Designing an antibody Fv against the Methanofollis thiamine S protein

The target is the thiamine S protein from Methanofollis, or possibly one domain of it. The binder is an antibody Fv made of a VH and a VL chain.

Target sequence: MECTLHFPREGVTLTYTGAAGDTWETALLSLGVNPDTVIVFANGVPVPQDDEIKIDEAEIISTCSRG

Starting design: VH: QVQLVQSGAEVKKPGASVKVSCKASGYTFTDYFMHWVRQAPGQGLEWMGYISPSSGKTSYHQNFKDRVTMTRDTSISTAYMELSRLRSDDTAVYYCARDIGGHATIYIMAIWGQGTTVTVSS VL: DIVMSQSPSSLSASVGDRVTITCKSSQSLDFEILGRTLLAWYQQKPGKSPKLLIYWADKLESGVPDRFSGSGSGTDFTLTISSLQPEDFATYYCQQPRTGTTFGQGTKLEIK

Predicted starting complex, target first:
Amino acid sequence: MECTLHFPREGVTLTYTGAAGDTWETALLSLGVNPDTVIVFANGVPVPQDDEIKIDEAEIISTCSRG
Amino acid sequence: QVQLVQSGAEVKKPGASVKVSCKASGYTFTDYFMHWVRQAPGQGLEWMGYISPSSGKTSYHQNFKDRVTMTRDTSISTAYMELSRLRSDDTAVYYCARDIGGHATIYIMAIWGQGTTVTVSS
Amino acid sequence: DIVMSQSPSSLSASVGDRVTITCKSSQSLDFEILGRTLLAWYQQKPGKSPKLLIYWADKLESGVPDRFSGSGSGTDFTLTISSLQPEDFATYYCQQPRTGTTFGQGTKLEIK
């Protein structure tokens, strides 16, 4: 399976290639992204990270905690 | 011995198309994204786009989006780049280059083909 | 697109010299989610394809001699060759590997 991940605040685009059944959390961890620092948006809607990836494009929004 | 071997030099007239091939060996072709980069004589490097060999999905730089088509044939581990409506300023060496990332495109190109010279002249 | 500016455009040096090439980006290349800085350096000799030297600003690619090193973060970056060898005379390019990747214009390193 393949899914394009956009990081719009960072201006980065990565395309994840993984196994069928992979979750958003699995993809984030394989890319070295701390899942606790981001929210995944699929079709404009936030999704749980333990959901299976079933679409080919998503946005990854970093949580910006600057005190 | 990871290797990318490109097709030979081409001479074209303005308005024609060119299709450059890039045959991969020494690794699993579908595991890594393939980029295309060109270099005009005496100039720097210009990224044109990439293709995922596993899905066939592409991303093109805006300057080439209306004229470039990137494809692949996984049965022979070969990527292709076709550039249409050629102009004299398309004269360049065209490179295929493999992304270093095994799970994602990270746009770092560790393995390069030898280059294909395309000359566009009337 | 992120503009990459290299300095100098050309440079003459002798074997054994320490050489510094700089690269400046129009935007920060830090990718805080990964704790990485997204910058690469390539070497290109006449008639040859580019060769990756450095990625993530300071990581040496396998098989590259340790006289090459990269440094920098944010928008300012440096490639250093600690003791120049005859085979190091080439053109060097920096590259931002974020979205819409772009290269610097190159720095030609010549024999003095």

The site on the target includes strand residues such as Glu2, Phe7, Val12 and Thr15 to Gly18, loop residues Glu10, Gly32 and Val33, and helix residues Ser30 and Leu31. Binder residues are marked VH or VL and numbered sequentially along each chain; unmarked residues are the target's. All structures and outcomes here are computed predictions, not measurements. Each variant is made from, and compared with, the best design so far, called the parent.

1. VH lysine 57 goes to asparagine, VH tyrosine 107 to threonine and VL arginine 98 to leucine. The lysine hydrogen-bonds to the Asp56 backbone, the tyrosine grazes Thr13, and the arginine bonds to the Glu10 backbone and lies against Val12. Engagement likely remains steady, and the parent stays. Leucine keeps the Val12 contact but both hydrogen bonds go, so they seem dispensable or offset by new packing at Ser30 and Leu31.

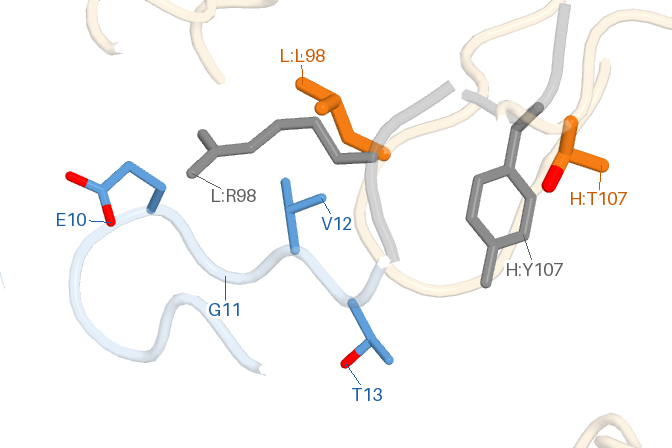
VL arginine 98 to leucine and VH tyrosine 107 to threonine near Glu10 to Thr13, with old side chains gray, new ones orange and target residues blue. Each close-up shows one of several predicted models, with close polar atoms joined by dashes; the text follows the consensus of the predictions, so the two can differ.

2. VH phenylalanine 33, resting on Thr15, goes to serine, and VL leucine 38, brushing Val12, to histidine. Predicted binding is weaker than the parent's. No reliable pose emerges; losing the aromatic ring is a plausible cause, but either mutation could be responsible.

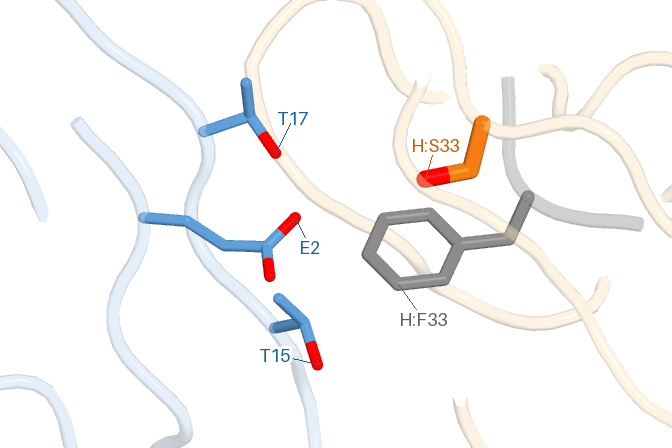
VH phenylalanine 33 to serine, near Glu2, Thr15 and Thr17.

3. VL arginine 98, at Glu10 and Val12, goes to asparagine, and VL threonine 99, hydrogen-bonded to Thr13, to glutamine. Modelled binding is judged equivalent, and the parent stays. Asparagine bonds to the Gly11 backbone and still meets Val12, while glutamine rests on Thr13. This edge appears to accept alternative contacts.

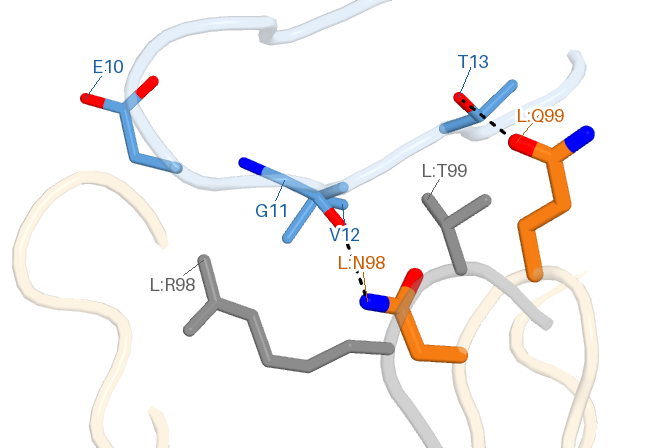
VL arginine 98 to asparagine and VL threonine 99 to glutamine, near Glu10 to Thr13.

4. VH serine 54, hydrogen-bonded to Glu2, goes to asparagine, and VH isoleucine 106, skimming Leu14, to threonine. Engagement is predicted to intensify, and this variant becomes the parent. Neither new residue makes much contact, but VH Thr105 and VH Tyr107 gain hydrogen bonds to the backbones of Thr15 and Thr13, respectively. The benefit may come indirectly, from how CDR-H3 sits along the strand.

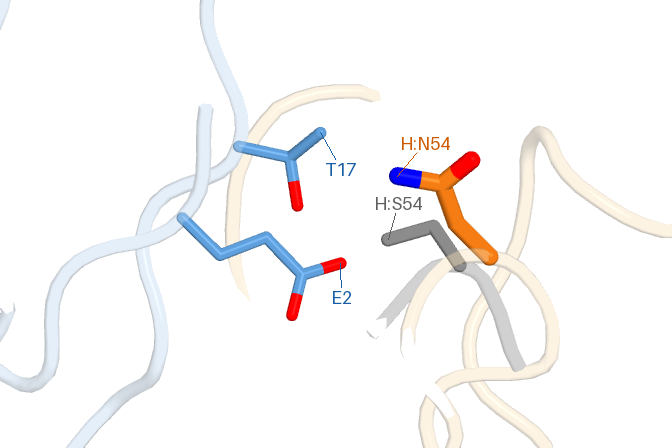
VH serine 54 to asparagine, near Glu2 and Thr17.

5. VL isoleucine 33, which sits against Phe7, Glu10 and Val38, goes to proline. The variant is expected to bind far less strongly than the parent. Its placement is uncertain, but proline restricts the backbone and may not suit CDR-L1 in this sequence context.

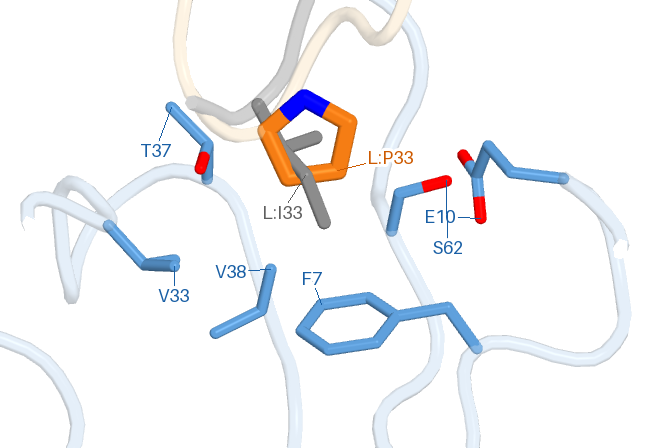
VL isoleucine 33 to proline, near Phe7, Glu10 and Val38.

6. VH histidine 103 goes to glycine and VH threonine 105 to isoleucine. The old residues pair backbone to backbone with Thr17 and Thr15, and the threonine side chain also bonds to the Thr15 backbone. Computed binding is judged far worse. There is no dependable structure, though glycine's flexibility and the missing hydroxyl could each loosen the pairing.

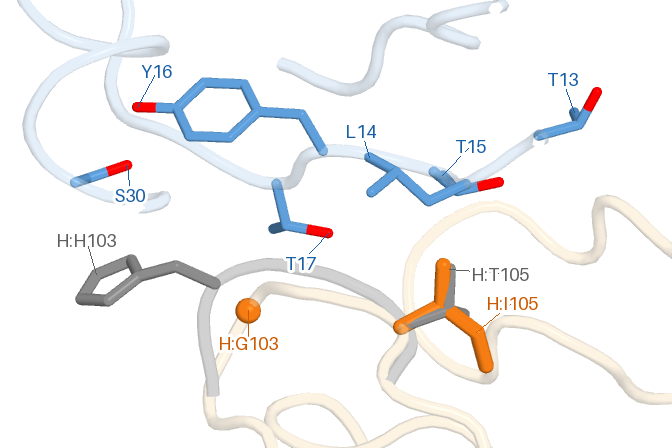
VH histidine 103 to glycine and VH threonine 105 to isoleucine, laid onto the parent's pose near Thr15 to Thr17.

7. VH serine 52, hydrogen-bonded to Glu2, goes to lysine, and VL isoleucine 33, against Phe7, Glu10 and Val38, to tryptophan. Predicted engagement fades sharply, leaving no trustworthy pose. Although lysine complements the charge of Glu2, either replacement may be too large for its space.

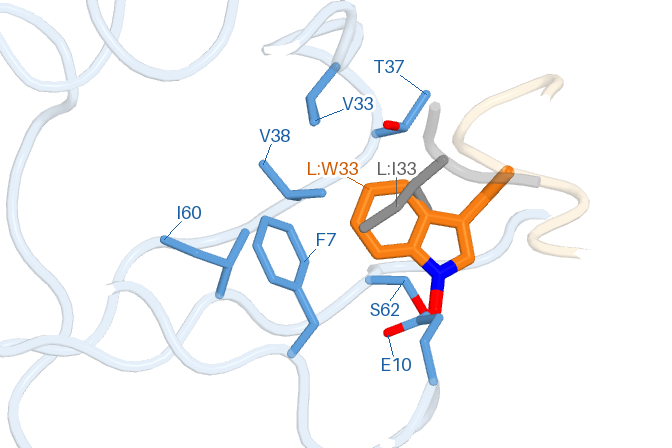
VL isoleucine 33 to tryptophan, near Phe7, Glu10 and Val38.

8. VH serine 55, another hydrogen-bond partner of Glu2, goes to proline, and VL isoleucine 33, on the Phe7 patch, to leucine. The modelled variant seems to bind much less strongly, and its position is unresolved. Proline removes a hydroxyl and leucine shifts the side-chain branching; either might spoil the fit.

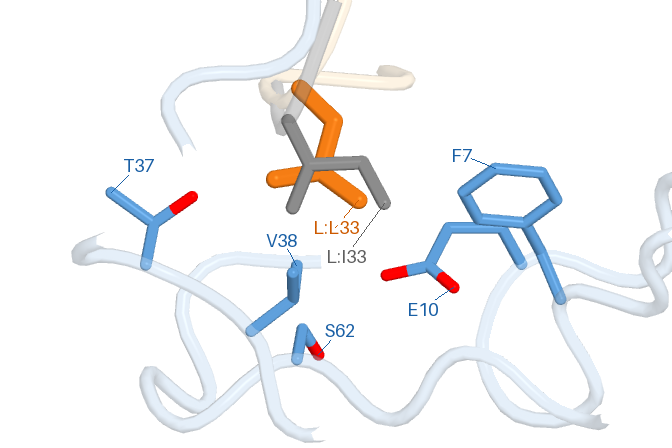
VL isoleucine 33 to leucine, near Phe7, Glu10 and Val38.

9. VH serine 55 goes to threonine, VH alanine 104 to isoleucine and VL threonine 101 to serine. In the parent, the first bonds to Glu2, the second just reaches Leu14 to Tyr16 and Leu31, and the third has no stable contact. Predicted binding is judged better, and all three carry forward. VH Thr55 keeps the Glu2 bond and adds packing, while VH Ile104 settles against Tyr16 and Leu31. VH Phe33 and VH Asn54 gain contacts with Thr17 as bonds to Thr13 disappear. Fuller hydrophobic packing plausibly helps, though no mutation is tested alone.

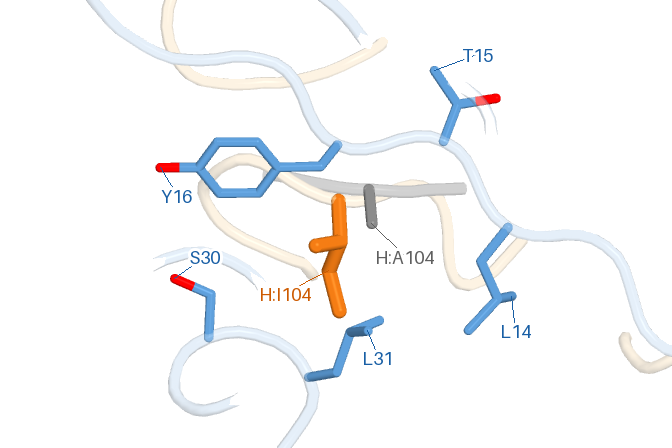
VH alanine 104 to isoleucine, near Tyr16, Ser30 and Leu31.

10. VH threonine 55 goes to asparagine, VH threonine 105 to valine and VL phenylalanine 31 to valine. The threonines bond to Glu2 and the Thr15 backbone, and the ring covers Phe7, Glu10 and Val12. Engagement is expected to fall steeply. Without a credible pose, the lost VH Thr105 hydroxyl and the lost aromatic surface are only candidate causes.

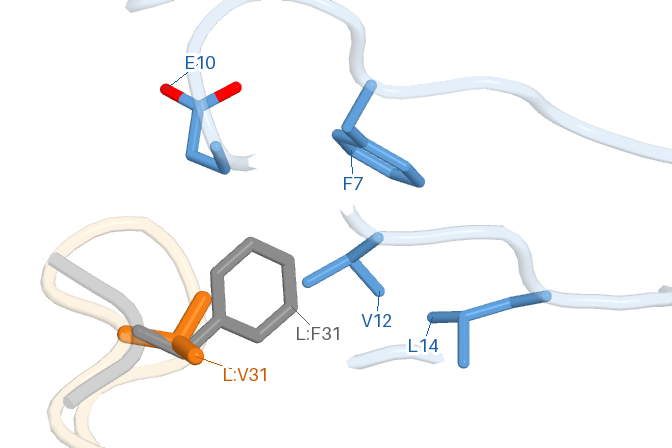
VL phenylalanine 31 to valine, near Phe7, Glu10 and Val12.

11. VH glycine 102, which has no lasting target contact, goes to proline. The variant is predicted to bind more strongly and becomes the parent. Proline also makes no steady contact, but VH Thr105 now presses against Thr15. This lone mutation may stiffen CDR-H3 in a shape suited to the strand.

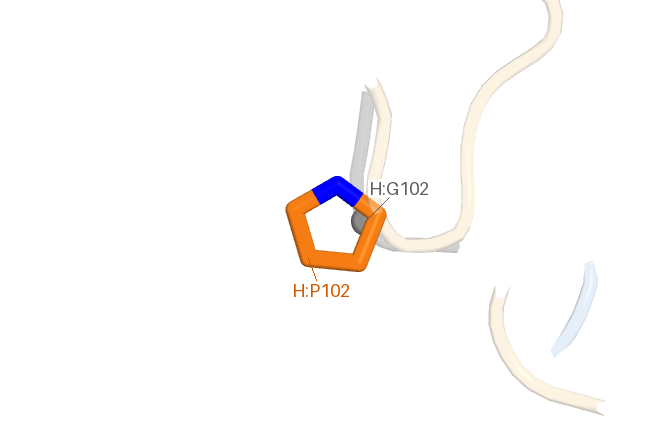
VH glycine 102 to proline, with no target residue close enough to draw.

12. VL glutamate 32, with no stable contact, goes to serine, and VL isoleucine 33, now against Phe7, Glu10 and Val33, to proline. Computed binding is judged worse. Serine gains a hydrogen bond to Glu10 and proline keeps the same partners, so the contacts do not explain the decline.

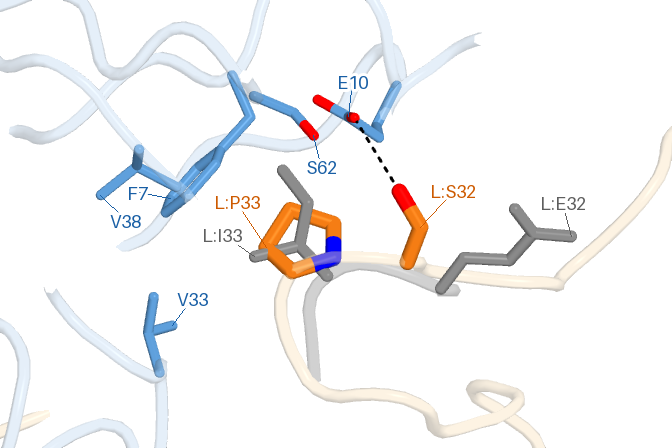
VL isoleucine 33 to proline and VL glutamate 32 to serine, near Phe7, Glu10 and Val33.

13. VH glycine 101 goes to leucine, VL glutamate 32 to serine and VL leucine 34 to isoleucine. Only the last has steady contacts in the parent, with Gly32 and Val33. Predicted engagement fades. The new leucine grazes Ser30, serine grazes Glu10, and isoleucine keeps only Val33. Packing grows elsewhere, leaving the cause unclear.

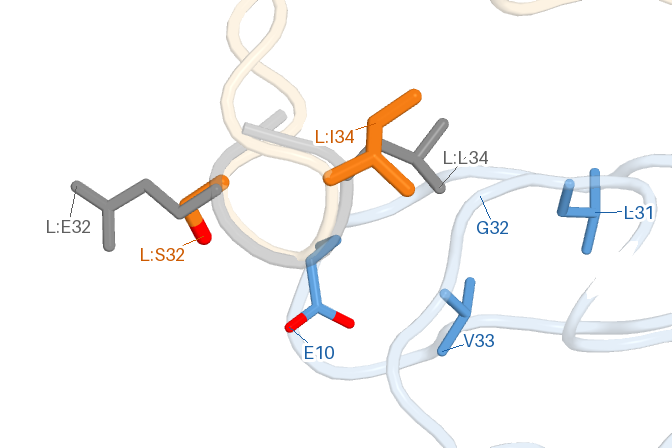
VL leucine 34 to isoleucine and VL glutamate 32 to serine, near Glu10, Gly32 and Val33.

14. VL isoleucine 33 goes to proline, VL leucine 34 to isoleucine and VL proline 97 to threonine. The first touches Phe7, Glu10 and Val33, the second Gly32 and Val33, and the third nothing consistently. Modelled binding is stronger, and this variant becomes the parent. VL Pro33 gives up Val33 and the other partners are unchanged, so contacts do not account for the gain. Given variants 5 and 12, this proline's effect probably depends on the surrounding sequence.

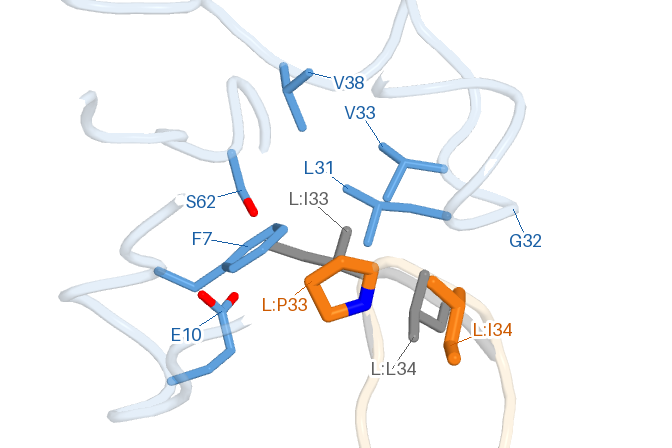
VL isoleucine 33 to proline and VL leucine 34 to isoleucine, near Phe7, Glu10, Gly32 and Val33.

15. VH asparagine 54 goes to glycine, VL glutamate 32 to serine and VL arginine 98 to leucine. The asparagine bonds to Thr17 and the Gly18 backbone, the glutamate brushes Arg66, and the arginine holds the Glu10 backbone and Val12. Predicted binding is judged far worse. Glycine loses contact, serine skims Glu10 and leucine retains only Val12. Since variant 1 tolerates that leucine, suspicion falls on the lost asparagine bonds or on the serine.

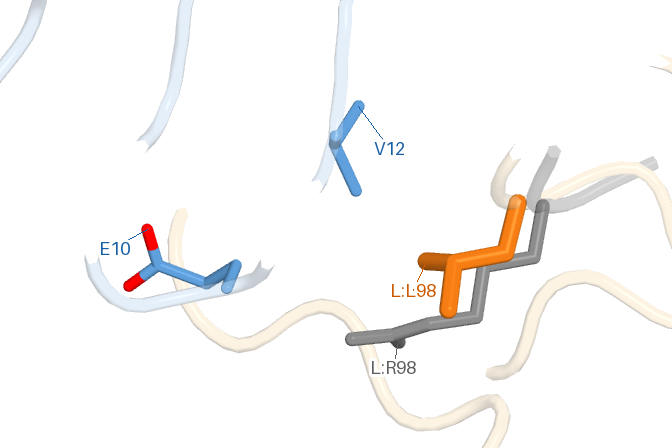
VL arginine 98 to leucine, near Glu10 and Val12.

16. VH phenylalanine 33 goes to tyrosine, VH threonine 55 to aspartate and VL proline 33 to glutamate. The ring lies on Glu2, Thr15 and Thr17, the threonine bonds to Glu2, and the proline meets Phe7 and Glu10. Computed engagement drops greatly, with no reliable pose. Placing acids beside Glu2 and Glu10 may cause repulsion, and the added hydroxyl may crowd the interface.

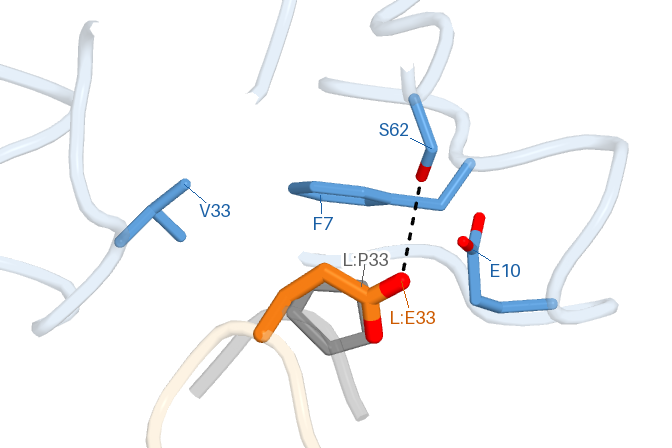
VL proline 33 to glutamate, near Phe7, Glu10 and Val33.

The best design is variant 14, which accumulates the mutations of variants 4, 9, 11 and 14. It is predicted to bind far better than the start, and its interface is modelled with confidence.

Final design: VH: QVQLVQSGAEVKKPGASVKVSCKASGYTFTDYFMHWVRQAPGQGLEWMGYISPNTGKTSYHQNFKDRVTMTRDTSISTAYMELSRLRSDDTAVYYCARDIGPHITTYIMAIWGQGTTVTVSS VL: DIVMSQSPSSLSASVGDRVTITCKSSQSLDFEPIGRTLLAWYQQKPGKSPKLLIYWADKLESGVPDRFSGSGSGTDFTLTISSLQPEDFATYYCQQTRTGSTFGQGTKLEIK

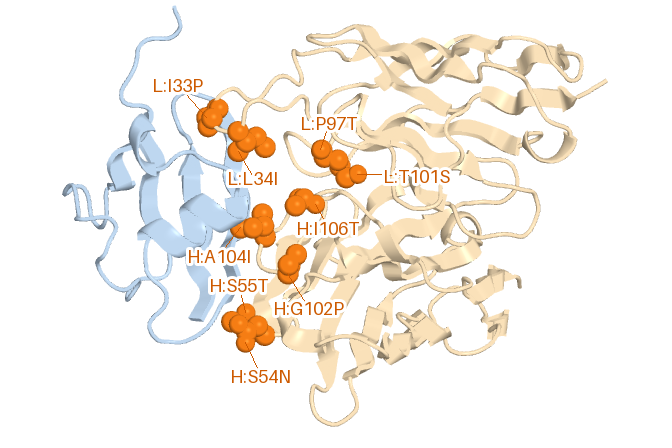
The whole final complex, with the target pale blue, the binder pale orange and side chains that differ from the start as orange spheres.

The predictions favor a CDR-H3 that pairs with the target's strand, through VH His103 at Thr17 and VH Thr105 at Thr15. They favor proline at VH 102, the only improvement isolated, and a branched hydrophobic residue at VH 104 against Tyr16, Ser30 and Leu31. Around Glu2 they favor small, neutral hydroxyl side chains at VH 52 and 55, with phenylalanine at VH 33 and an asparagine at VH 54 bonding to Thr17 and Gly18.

On the other chain, the favored surface is mostly nonpolar: VL Phe31 and VL Pro33 cover Phe7 and Glu10, and VL Ile34 covers Gly32 and Val33. That proline is favored only alongside VL Ile34 and VL Thr97, while VL 98 appears more permissive. The predictions discourage acids facing Glu2 or Glu10, removing the aromatic rings or the VH Thr105 hydroxyl, glycine at VH 54 or 103, very large residues at VH 52 or VL 33, and serine at VL 32, although each of these cautions rests on mutations tested in combination.